Engineer: The target is the type 3 secretion system pilotin of Pseudomonas aeruginosa: QPAPMSPKVTVGGSVGGVSLQARQAQLRLRLYAVVQGRMQTIAERRYRVSGLPLRYAFDLEVDRLEGEALYLRTELSWVGVAAVQASAWQQVAAGVDERVRLVRRDCFPNCTAARPEERSGND

The starting antibody Fv, numbered sequentially along each chain, is: VH: QVQLQESGPGLVKPSQTLSLTCSFSGFSLSTGIVAIGWIRQPSGKGLEWLAHILWDDDKDYNPSLKSRLTISKDTSKNQVSLKITSVTAADTAVYFCAHIDMIRRTVDYWGQGTLVTVSS VL: DIQMTQSTSSLSASVGDRVTITCRASQSIENSLNWYQQKPGKAVKLLIYYASKLQSGVPSRFSGSGSGTDYTLTISSLQQEDFATYFCQQFLIYHLTFGQGTKLEIK

Co-folded model of the target and the binder:
Amino acid sequence: QPAPMSPKVTVGGSVGGVSLQARQAQLRLRLYAVVQGRMQTIAERRYRVSGLPLRYAFDLEVDRLEGEALYLRTELSWVGVAAVQASAWQQVAAGVDERVRLVRRDCFPNCTAARPEERSGND
Amino acid sequence: QVQLQESGPGLVKPSQTLSLTCSFSGFSLSTGIVAIGWIRQPSGKGLEWLAHILWDDDKDYNPSLKSRLTISKDTSKNQVSLKITSVTAADTAVYFCAHIDMIRRTVDYWGQGTLVTVSS
Amino acid sequence: DIQMTQSTSSLSASVGDRVTITCRASQSIENSLNWYQQKPGKAVKLLIYYASKLQSGVPSRFSGSGSGTDYTLTISSLQQEDFATYFCQQFLIYHLTFGQGTKLEIK
């Protein structure tokens, strides 16, 4: 079993960059690190929101992340609709207020085709 | 020393499928947030982005051409391929493979391009 | 989609001139604008990103400015090697679009 007490740090900030216009949405945030030469998801958060900006946070154990570059993938979809409407990639660091500015897909706000859920399976 | 090299048929007849391959080196799709994309330029005209693909198979396509485009990758060979179905003379162009930095949002390295002519 | 317009298709100038090339977006693009240089037979080269940031290895005579819908590329003292076609490009959305290009020619 791992040690029961490890110091923790926070990766967090706000998500914005699009208007929800009173629609209900889900934000899926995935935090990645490069582990043994490959991008791996190390944490995930999901939020249901009716407006932006949203404040988000990951509380992470320091000893698992020391020296690693961290990357954040943020995806917005409408409640009841699987298709991603807007998303963003960015590099992030613990202890920094990391603002996410979503990038709209061309079909925004009416995207209907879901992206594959197994994006890292082709490594 | 990022390098990208396009390979294509040179000449394609109308209604056929155009297949292009990009071979790349000097970076890995699995260690950064990078896409490989395709951009074309008809003779004497502007640049048109076609598609791009990331390591996790996340893709985006030019919506005006989306029904005719398929982008795919072979990570074991460091290759990305593009297919364009039902070609016409309007598809005659120089085709570029490009390295796209998804964090900076730049098309930061381009291949030399390969000419594809669609003619009967 | 977001249309990018370079109203001048061709521009004549002499070595040493200050040159300004303009680009307009059909909607605000929040400085998500890049500039590229293309010479015949050569790979396209990134010059400026995020409206005003100079790409590594690009001479300091190149600069970018603008905001909202209106952007400019400036070459402060034109050199012989700067005669080329220049494109602007937006990356605000996942439908990347380019301006039609401005060809810079010897006067």
């Amino acid at each position: 079993q791992p040690a029961p007490m490890s110091p923790k740090v926070t990766v967090g900030g706000s998500v914005g960059g699009v208007s929800l216009q009173a629609r209900q949405a889900q934000l899926r945030l995935r935090l990645y690190a490069v582990v043994q030469g490959r991008m791996q998801t190390i944490a995930e958060r999901r939020y249901r929101v009716s407006g932006l900006p949203l404040r988000y946070a990951f509380d992470l154990e320091v000893d698992r992340l020391e020296g690693e570059a961290l990357y954040l993938r943020t995806e917005l979809s409408w409640v009841g609709v699987a298709a991603v409407q807007a998303s963003a990639w960015q590099q992030v660091a613990a202890g920094v207020d990391e603002r996410v500015r979503l990038v709209r897909r061309d079909c925004f706000p009416n995207c209907t085709a879901a992206r594959p859920e197994e994006r890292s399976g082709n490594d | 020393q990022v390098q990208l090299q396009e390979s294509g048929p040179g000449l394609v007849k109308p209604s056929q499928t155009l297949s292009l391959t990009c071979s790349f080196s000097g970076f890995s799709l699995s260690t950064g947030i990078v896409a490989i994309g395709w951009i074309r330029q008809p003779s004497g005209k502007g640049l048109e982005w076609l598609a791009h693909i990331l390591w996790d198979d996340d893709k985006d396509y030019n919506p005006s051409l989306k029904s005719r485009l398929t982008i795919s990758k072979d990570t074991s060979k460091n290759q990305v391929s593009l297919k364009i179905t039902s070609v016409t003379a309007a598809d005659t162009a120089v085709y570029f493979c490009a390295h796209i930095d998804m964090i900076r949002r730049t098309v930061d390295y381009w291949g030399q391009g390969t000419l594809v002519t669609v003619s009967s | 989609d977001i249309q990018m317009t370079q109203s001048t298709s061709s521009l004549s100038a002499s070595v040493g001139d200050r040159v300004t090339i303009t680009c307009r977006a059909s909607q605000s693009i929040e400085n998500s604008l890049n500039w590229y240089q293309q010479k015949p037979g050569k790979a396209v080269k990134l010059l400026i990103y995020y409206a005003s940031k100079l790409q590594s290895g690009v001479p300091s005579r190149f600069s970018g400015s603008g905001s909202g819908t209106d952007y400019t590329l400036t070459i402060s003292s034109l050199q012989q090697e700067d005669f080329a076609t220049y494109f602007c490009q937006q990356f605000l959305i996942y439908h990347l679009t380019f301006g039609q290009g401005t060809k810079l020619e010897i006067k």

Analyst: Every structure and binding outcome here is a computer prediction, with nothing measured.

Engineer: Will the target be bound less tightly after VH S30A, T31S and I103V?

Analyst: Yes, far less tightly, by prediction. Beforehand, VH Ser30 forms a backbone hydrogen bond with target Met39, VH Thr31 touches target Gly37, and VH Ile103 rests on target Tyr71 and Gln90. Afterwards no reliable pose emerges, and no single swap can be blamed.

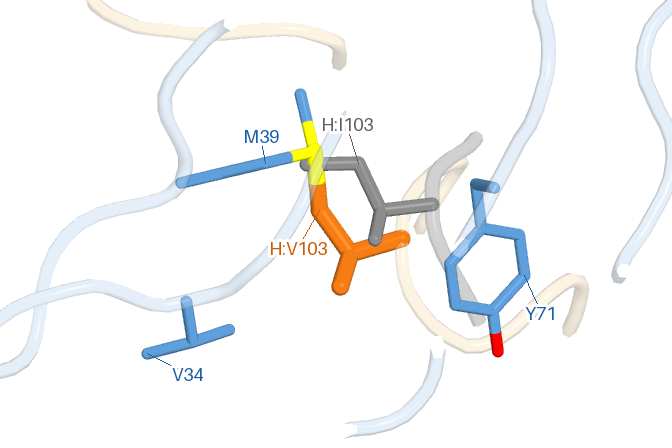
VH I103V near target Val34, Met39 and Tyr71, with the old binder overlaid on the new pose (old side chain gray, new orange, target blue). Here and below, any dashes link polar atoms that lie close in one sampled model; the text goes by what most predictions agree on, which may be fewer bonds.

Engineer: Suppose I introduce VH I33F and D58E with VL H95R. What happens?

Analyst: Predicted binding drops sharply. VH Ile33 nestles against target Met39, Tyr71 and Trp89, VH Asp58 pairs with target Arg73 and Arg115, and VL His95 hydrogen-bonds to target Asp106. Their replacements cannot be placed confidently.

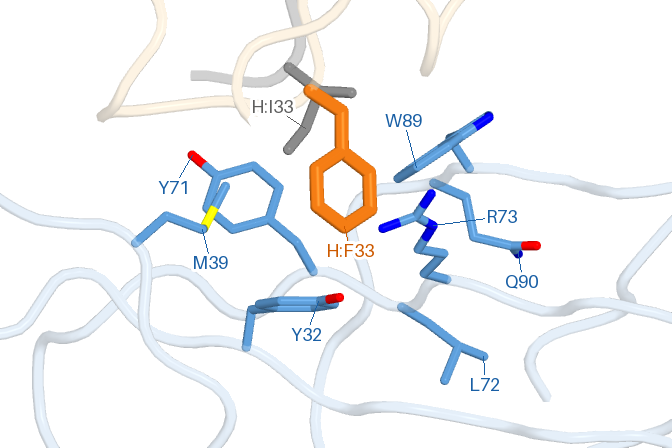
VH I33F among target Tyr32, Met39, Tyr71 and Trp89.

Engineer: Are VH D56Q and D57L with VL H95R likely to harm binding?

Analyst: Yes, harm is predicted. Neither aspartate has much contact to lose, and the new pose is uncertain. Arginine may fit poorly where VL His95 meets target Asp106, despite the complementary charge.

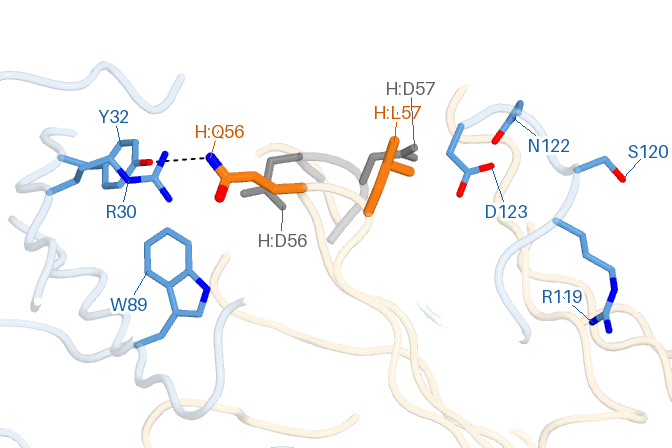
VH D56Q and D57L near target Arg30, Tyr32 and Arg119.

Engineer: Will VH I33F and D60Q with VL L92W loosen binding?

Analyst: Yes, it is predicted to be much looser. VH Asp60 and VL Leu92 make little or no contact, whereas VH Ile33 sits against target Met39, Tyr71 and Trp89. The added rings may crowd the interface, but no dependable pose shows it.

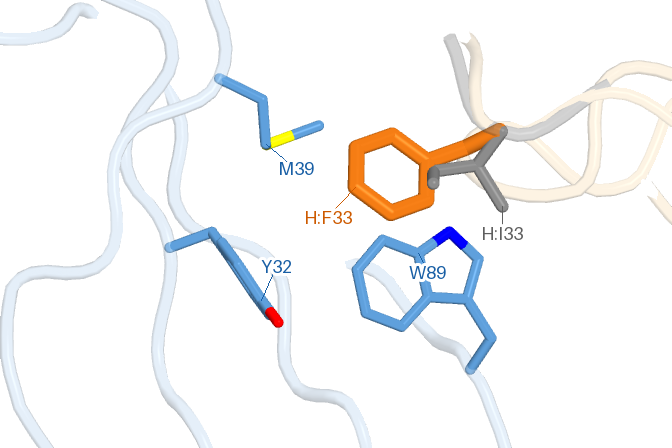
VH I33F near target Tyr32, Met39 and Trp89, with the old binder overlaid on the new pose.

Engineer: I'm planning VH W55F. What happens to binding?

Analyst: Predicted binding increases, and this replaces the start as the incumbent. Phenylalanine keeps this CDR-H2 position against target Met39 and Trp89 and adds Tyr32, while VH Met102 and Ile103 also reach target Trp89. The smaller ring may let the loops settle around this hydrophobic patch.

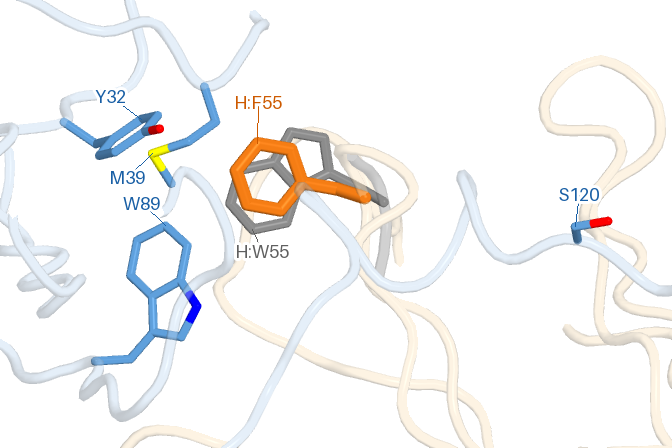
VH W55F beside target Tyr32, Met39 and Trp89.

Engineer: Is VH D58Y likely to be harmful?

Analyst: Yes, weaker binding is expected. The salt bridge to target Arg73 gives way to simple packing. Although VH Asp56 now pairs with that arginine, position 58 apparently prefers a negative charge.

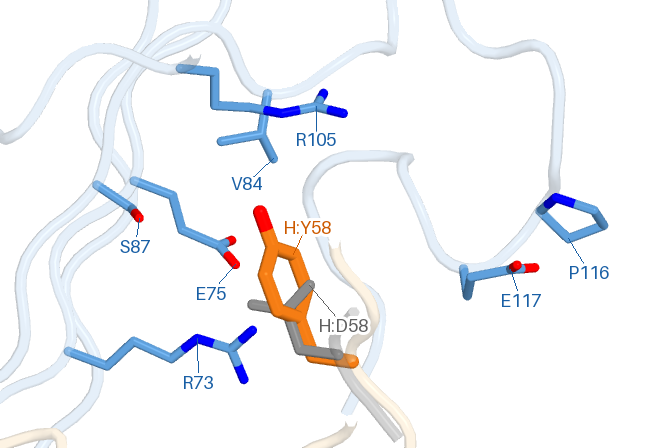
VH D58Y near target Arg73, Glu75 and Arg105.

Engineer: Will the target be held less tightly after VH I33F alone?

Analyst: Yes, less tightly, as modelled. The ring in CDR-H1 touches more of the target, adding Tyr32, Leu72 and Arg73, but the pose shifts and VH Phe55 and Ile103 lose target Trp89. Extra bulk here seems to displace useful neighbours.

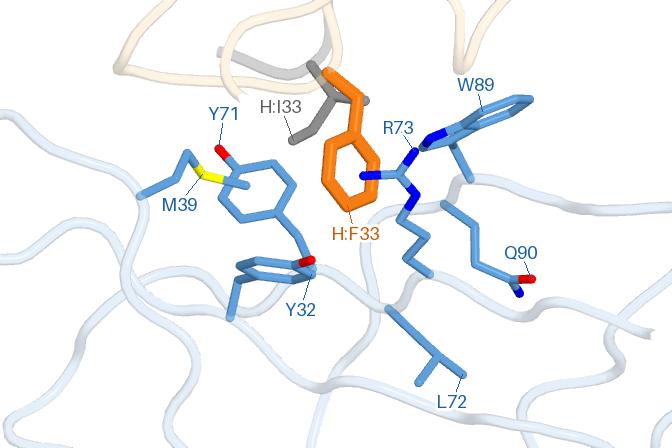
VH I33F against target Tyr32, Met39, Tyr71 and Trp89.

Engineer: What happens if I introduce VH D58E?

Analyst: Predicted binding stays put, as does the incumbent. Glutamate keeps the bridge to target Arg73 and adds Arg30 and Arg119, though it approaches Glu75. The pose shifts, and VL Tyr94 and His95 lose packing on target Val103 and Asp106, perhaps cancelling the gains.

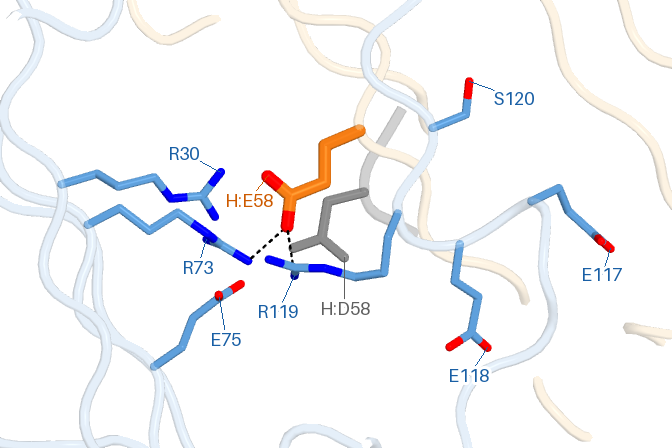
VH D58E among target Arg30, Arg73, Glu75 and Arg119.

Engineer: Are VH D60Y and R105Y likely to hurt?

Analyst: Yes, a large loss is predicted. Position 60 trades a salt bridge with target Arg105 for a hydrogen bond to target Arg73. VH Tyr105 settles on target Val103, but VL Tyr94 leaves it, and the shifted pose also parts VH Phe55 from target Tyr32. Either swap could be responsible.

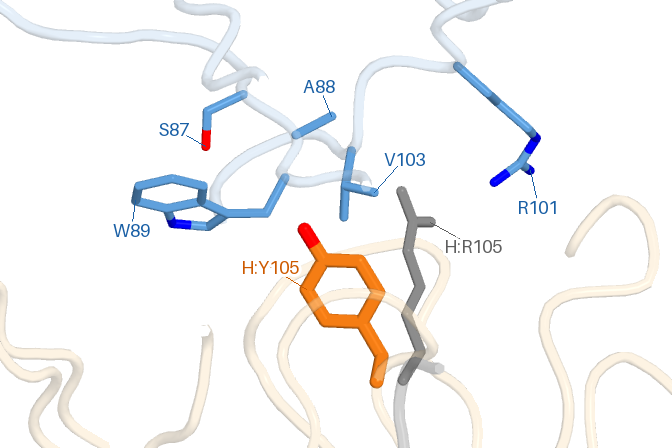
VH R105Y near target Trp89, Arg101 and Val103.

Engineer: Will binding weaken after VH T31M and Y61D with VL H95N?

Analyst: No, it is computed to be about equally tight, so the incumbent stays. VH Met31 lies against target Val34 and Gly37, while VH position 61 remains without a lasting partner. VL Asn95 still touches target Asp106 but lacks the hydrogen bond, suggesting that bond is dispensable.

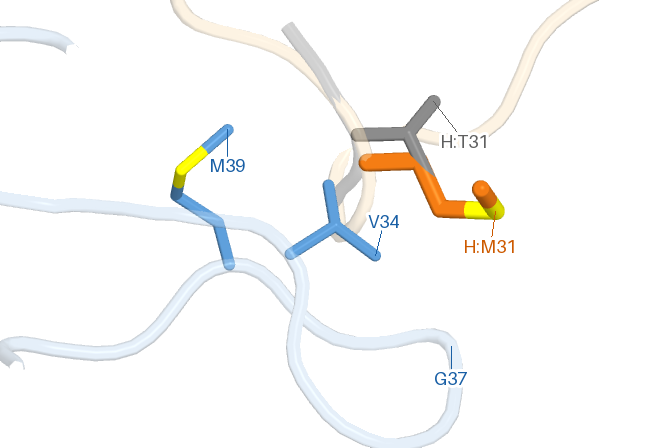
VH T31M beside target Val34, Gly37 and Met39.

Engineer: I'm planning VH I33V with VL H95A. What happens?

Analyst: Predicted binding increases, and both swaps join the incumbent. Valine keeps target Tyr71 and Trp89 while releasing Met39, and alanine gives up target Asp106. Meanwhile VH Asp58 pairs with target Arg105, and VL Tyr94 hydrogen-bonds to the backbone of target Trp89. Smaller side chains may let their neighbours fit better, though neither swap earns sole credit.

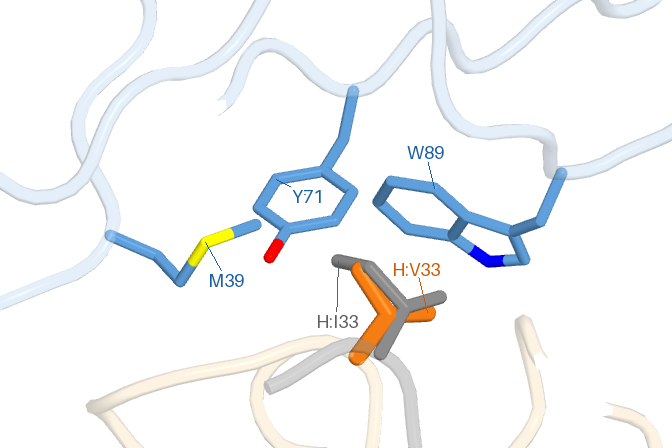
VH I33V beside target Met39, Tyr71 and Trp89.

Engineer: Are VH G32D, L54Y and I103W likely to harm binding?

Analyst: Yes, severely, by prediction. VH Gly32 grazes target Met39, VH Leu54 leans on target Trp89, and VH Ile103 on target Tyr71 and Gln90. All three grow, which may overfill the patch, but the resulting pose is too uncertain to tell.

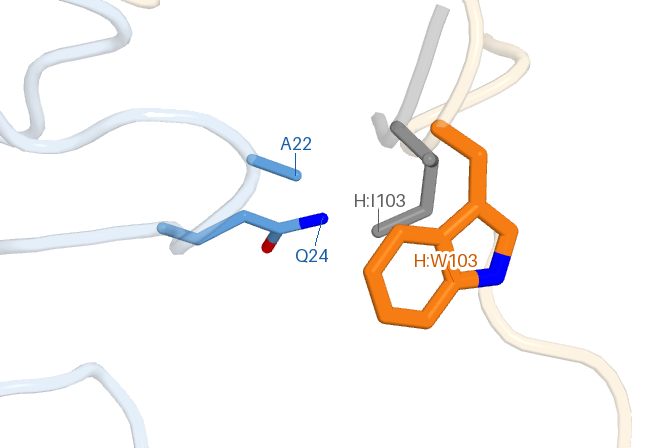
VH I103W near target Ala22 and Gln24, with the old binder overlaid on the new pose.

Engineer: Will VH L54M and F55W with VL Y94F loosen the hold?

Analyst: Yes, a far looser hold is expected. Both VH positions keep their partners, but removing the VL Tyr94 hydroxyl costs the bond to target Trp89, and VH Asp58 loses target Arg105. Restoring tryptophan also undoes an earlier gain, so several causes are plausible.

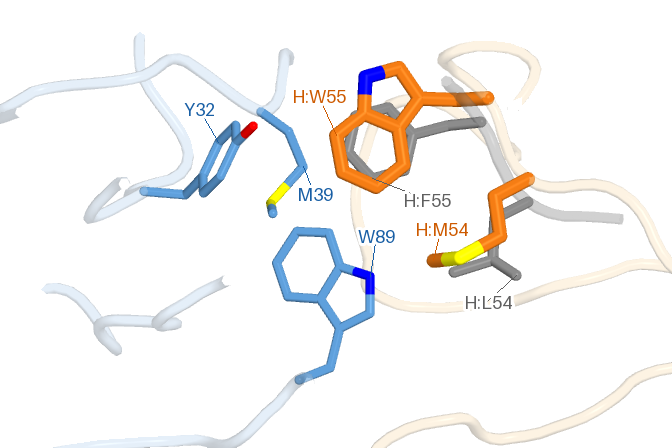
VH F55W and L54M against target Tyr32, Met39 and Trp89.

Engineer: What happens with VH T31S and G32S plus VL L92Y?

Analyst: Computed binding increases, and the incumbent takes all three. VH Ser31 now rests on target Val34, while the other two only brush the surface. Elsewhere VH Asp56 pairs with target Arg73 and VL Gln27 hydrogen-bonds to target Arg104, although VL Tyr94 loses its bond to target Trp89. The benefit of this step may be largely indirect.

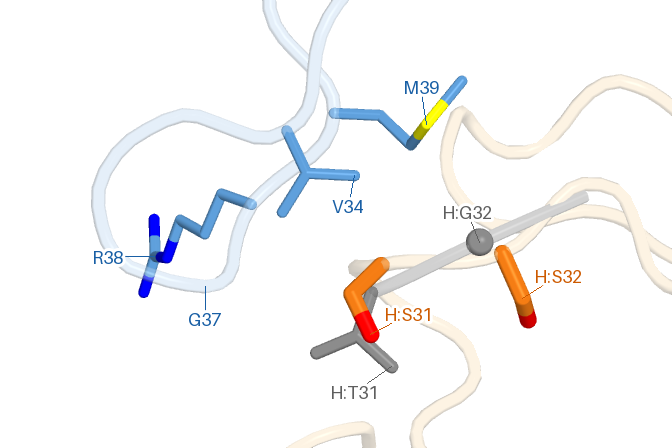
VH T31S and G32S near target Val34, Gly37 and Met39.

Engineer: Are the reversions VH S31T and V33I with VL A95H likely to be harmful?

Analyst: No, they are predicted to be about neutral, and the incumbent stands. Threonine keeps target Val34, isoleucine regains target Met39, and histidine bonds again to target Asp106, while VL Gln27 loses target Arg104. In this background, either set seems acceptable.

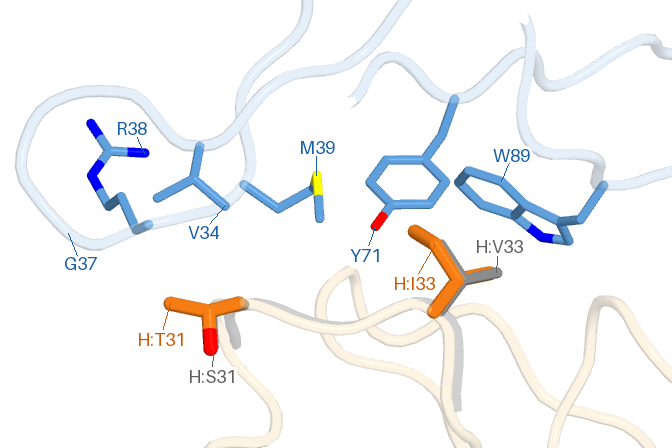
VH V33I and S31T near target Val34, Met39, Tyr71 and Trp89.

Engineer: Will the target be bound less tightly after VH S31L?

Analyst: Yes, slightly less tightly, as modelled. Leucine keeps target Val34 and adds Gly37, so its own contacts don't explain the dip. VH Asp57 ends up near target Asp123, a possible repulsion.

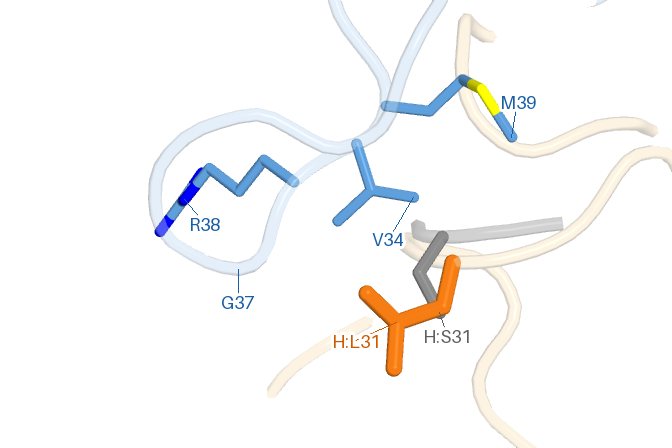
VH S31L beside target Val34, Gly37 and Met39.

Engineer: Suppose I introduce VH V33P, I103V and R105I. What happens?

Analyst: Predicted binding stays about level, so the incumbent holds. Proline keeps target Tyr71 and Trp89 and adds Met39, while the two CDR-H3 replacements retain their partners. VH Phe55 loses target Tyr32, but compact nonpolar side chains seem to preserve the core.

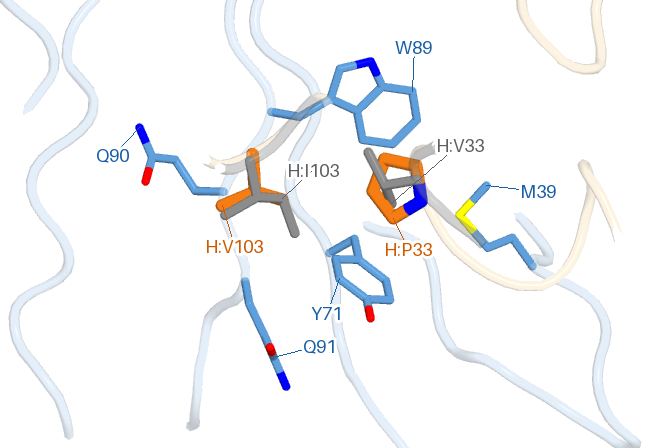
VH I103V and V33P among target Met39, Tyr71, Trp89 and Gln90.

Engineer: Which design comes out best overall?

Analyst: The incumbent with VH T31S, G32S, I33V and W55F and VL L92Y and H95A. It has a confidently modelled interface and is predicted to bind far better than the start: VH: QVQLQESGPGLVKPSQTLSLTCSFSGFSLSSSVVAIGWIRQPSGKGLEWLAHILFDDDKDYNPSLKSRLTISKDTSKNQVSLKITSVTAADTAVYFCAHIDMIRRTVDYWGQGTLVTVSS VL: DIQMTQSTSSLSASVGDRVTITCRASQSIENSLNWYQQKPGKAVKLLIYYASKLQSGVPSRFSGSGSGTDYTLTISSLQQEDFATYFCQQFYIYALTFGQGTKLEIK

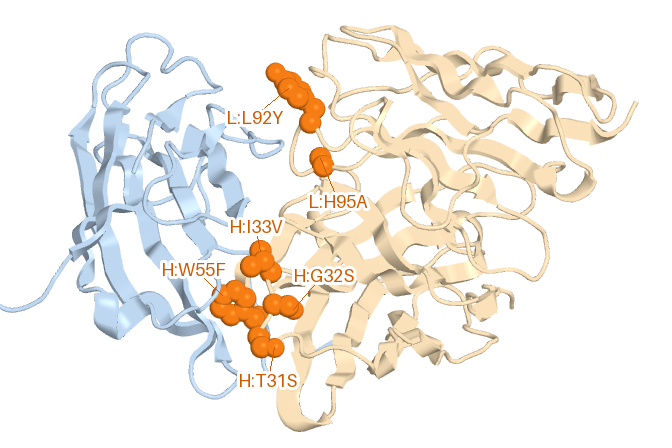
The final complex, with the target pale blue, the binder pale orange and side chains that differ from the start as orange spheres.

Engineer: What does this target want from a binder?

Analyst: The predictions favor modestly sized hydrophobic residues around target Met39, Tyr71 and Trp89: valine or isoleucine at VH 33, phenylalanine over tryptophan at VH 55, and the retained VH Leu54 and Ile103. Nearby, serine at VH 31 slightly outdoes leucine.

Around that core, they favor an acid at VH 58 facing target Arg73, and the best design also pairs VH Asp56 with target Arg73 and VH Asp60 with target Arg105. Backbone hydrogen bonds tie VH Ser30 to target Met39 and VL Tyr94 to target Arg104, while VL 95 can do without its hydrogen bond.

They disfavor phenylalanine at VH 33 and tyrosine at VH 58. Arginine at VL 95 and large rings at VH 54, 60, 103 or 105 are also suspect, though they appear only alongside other swaps. Extra contacts seem to help little when they disturb the packing around target Trp89.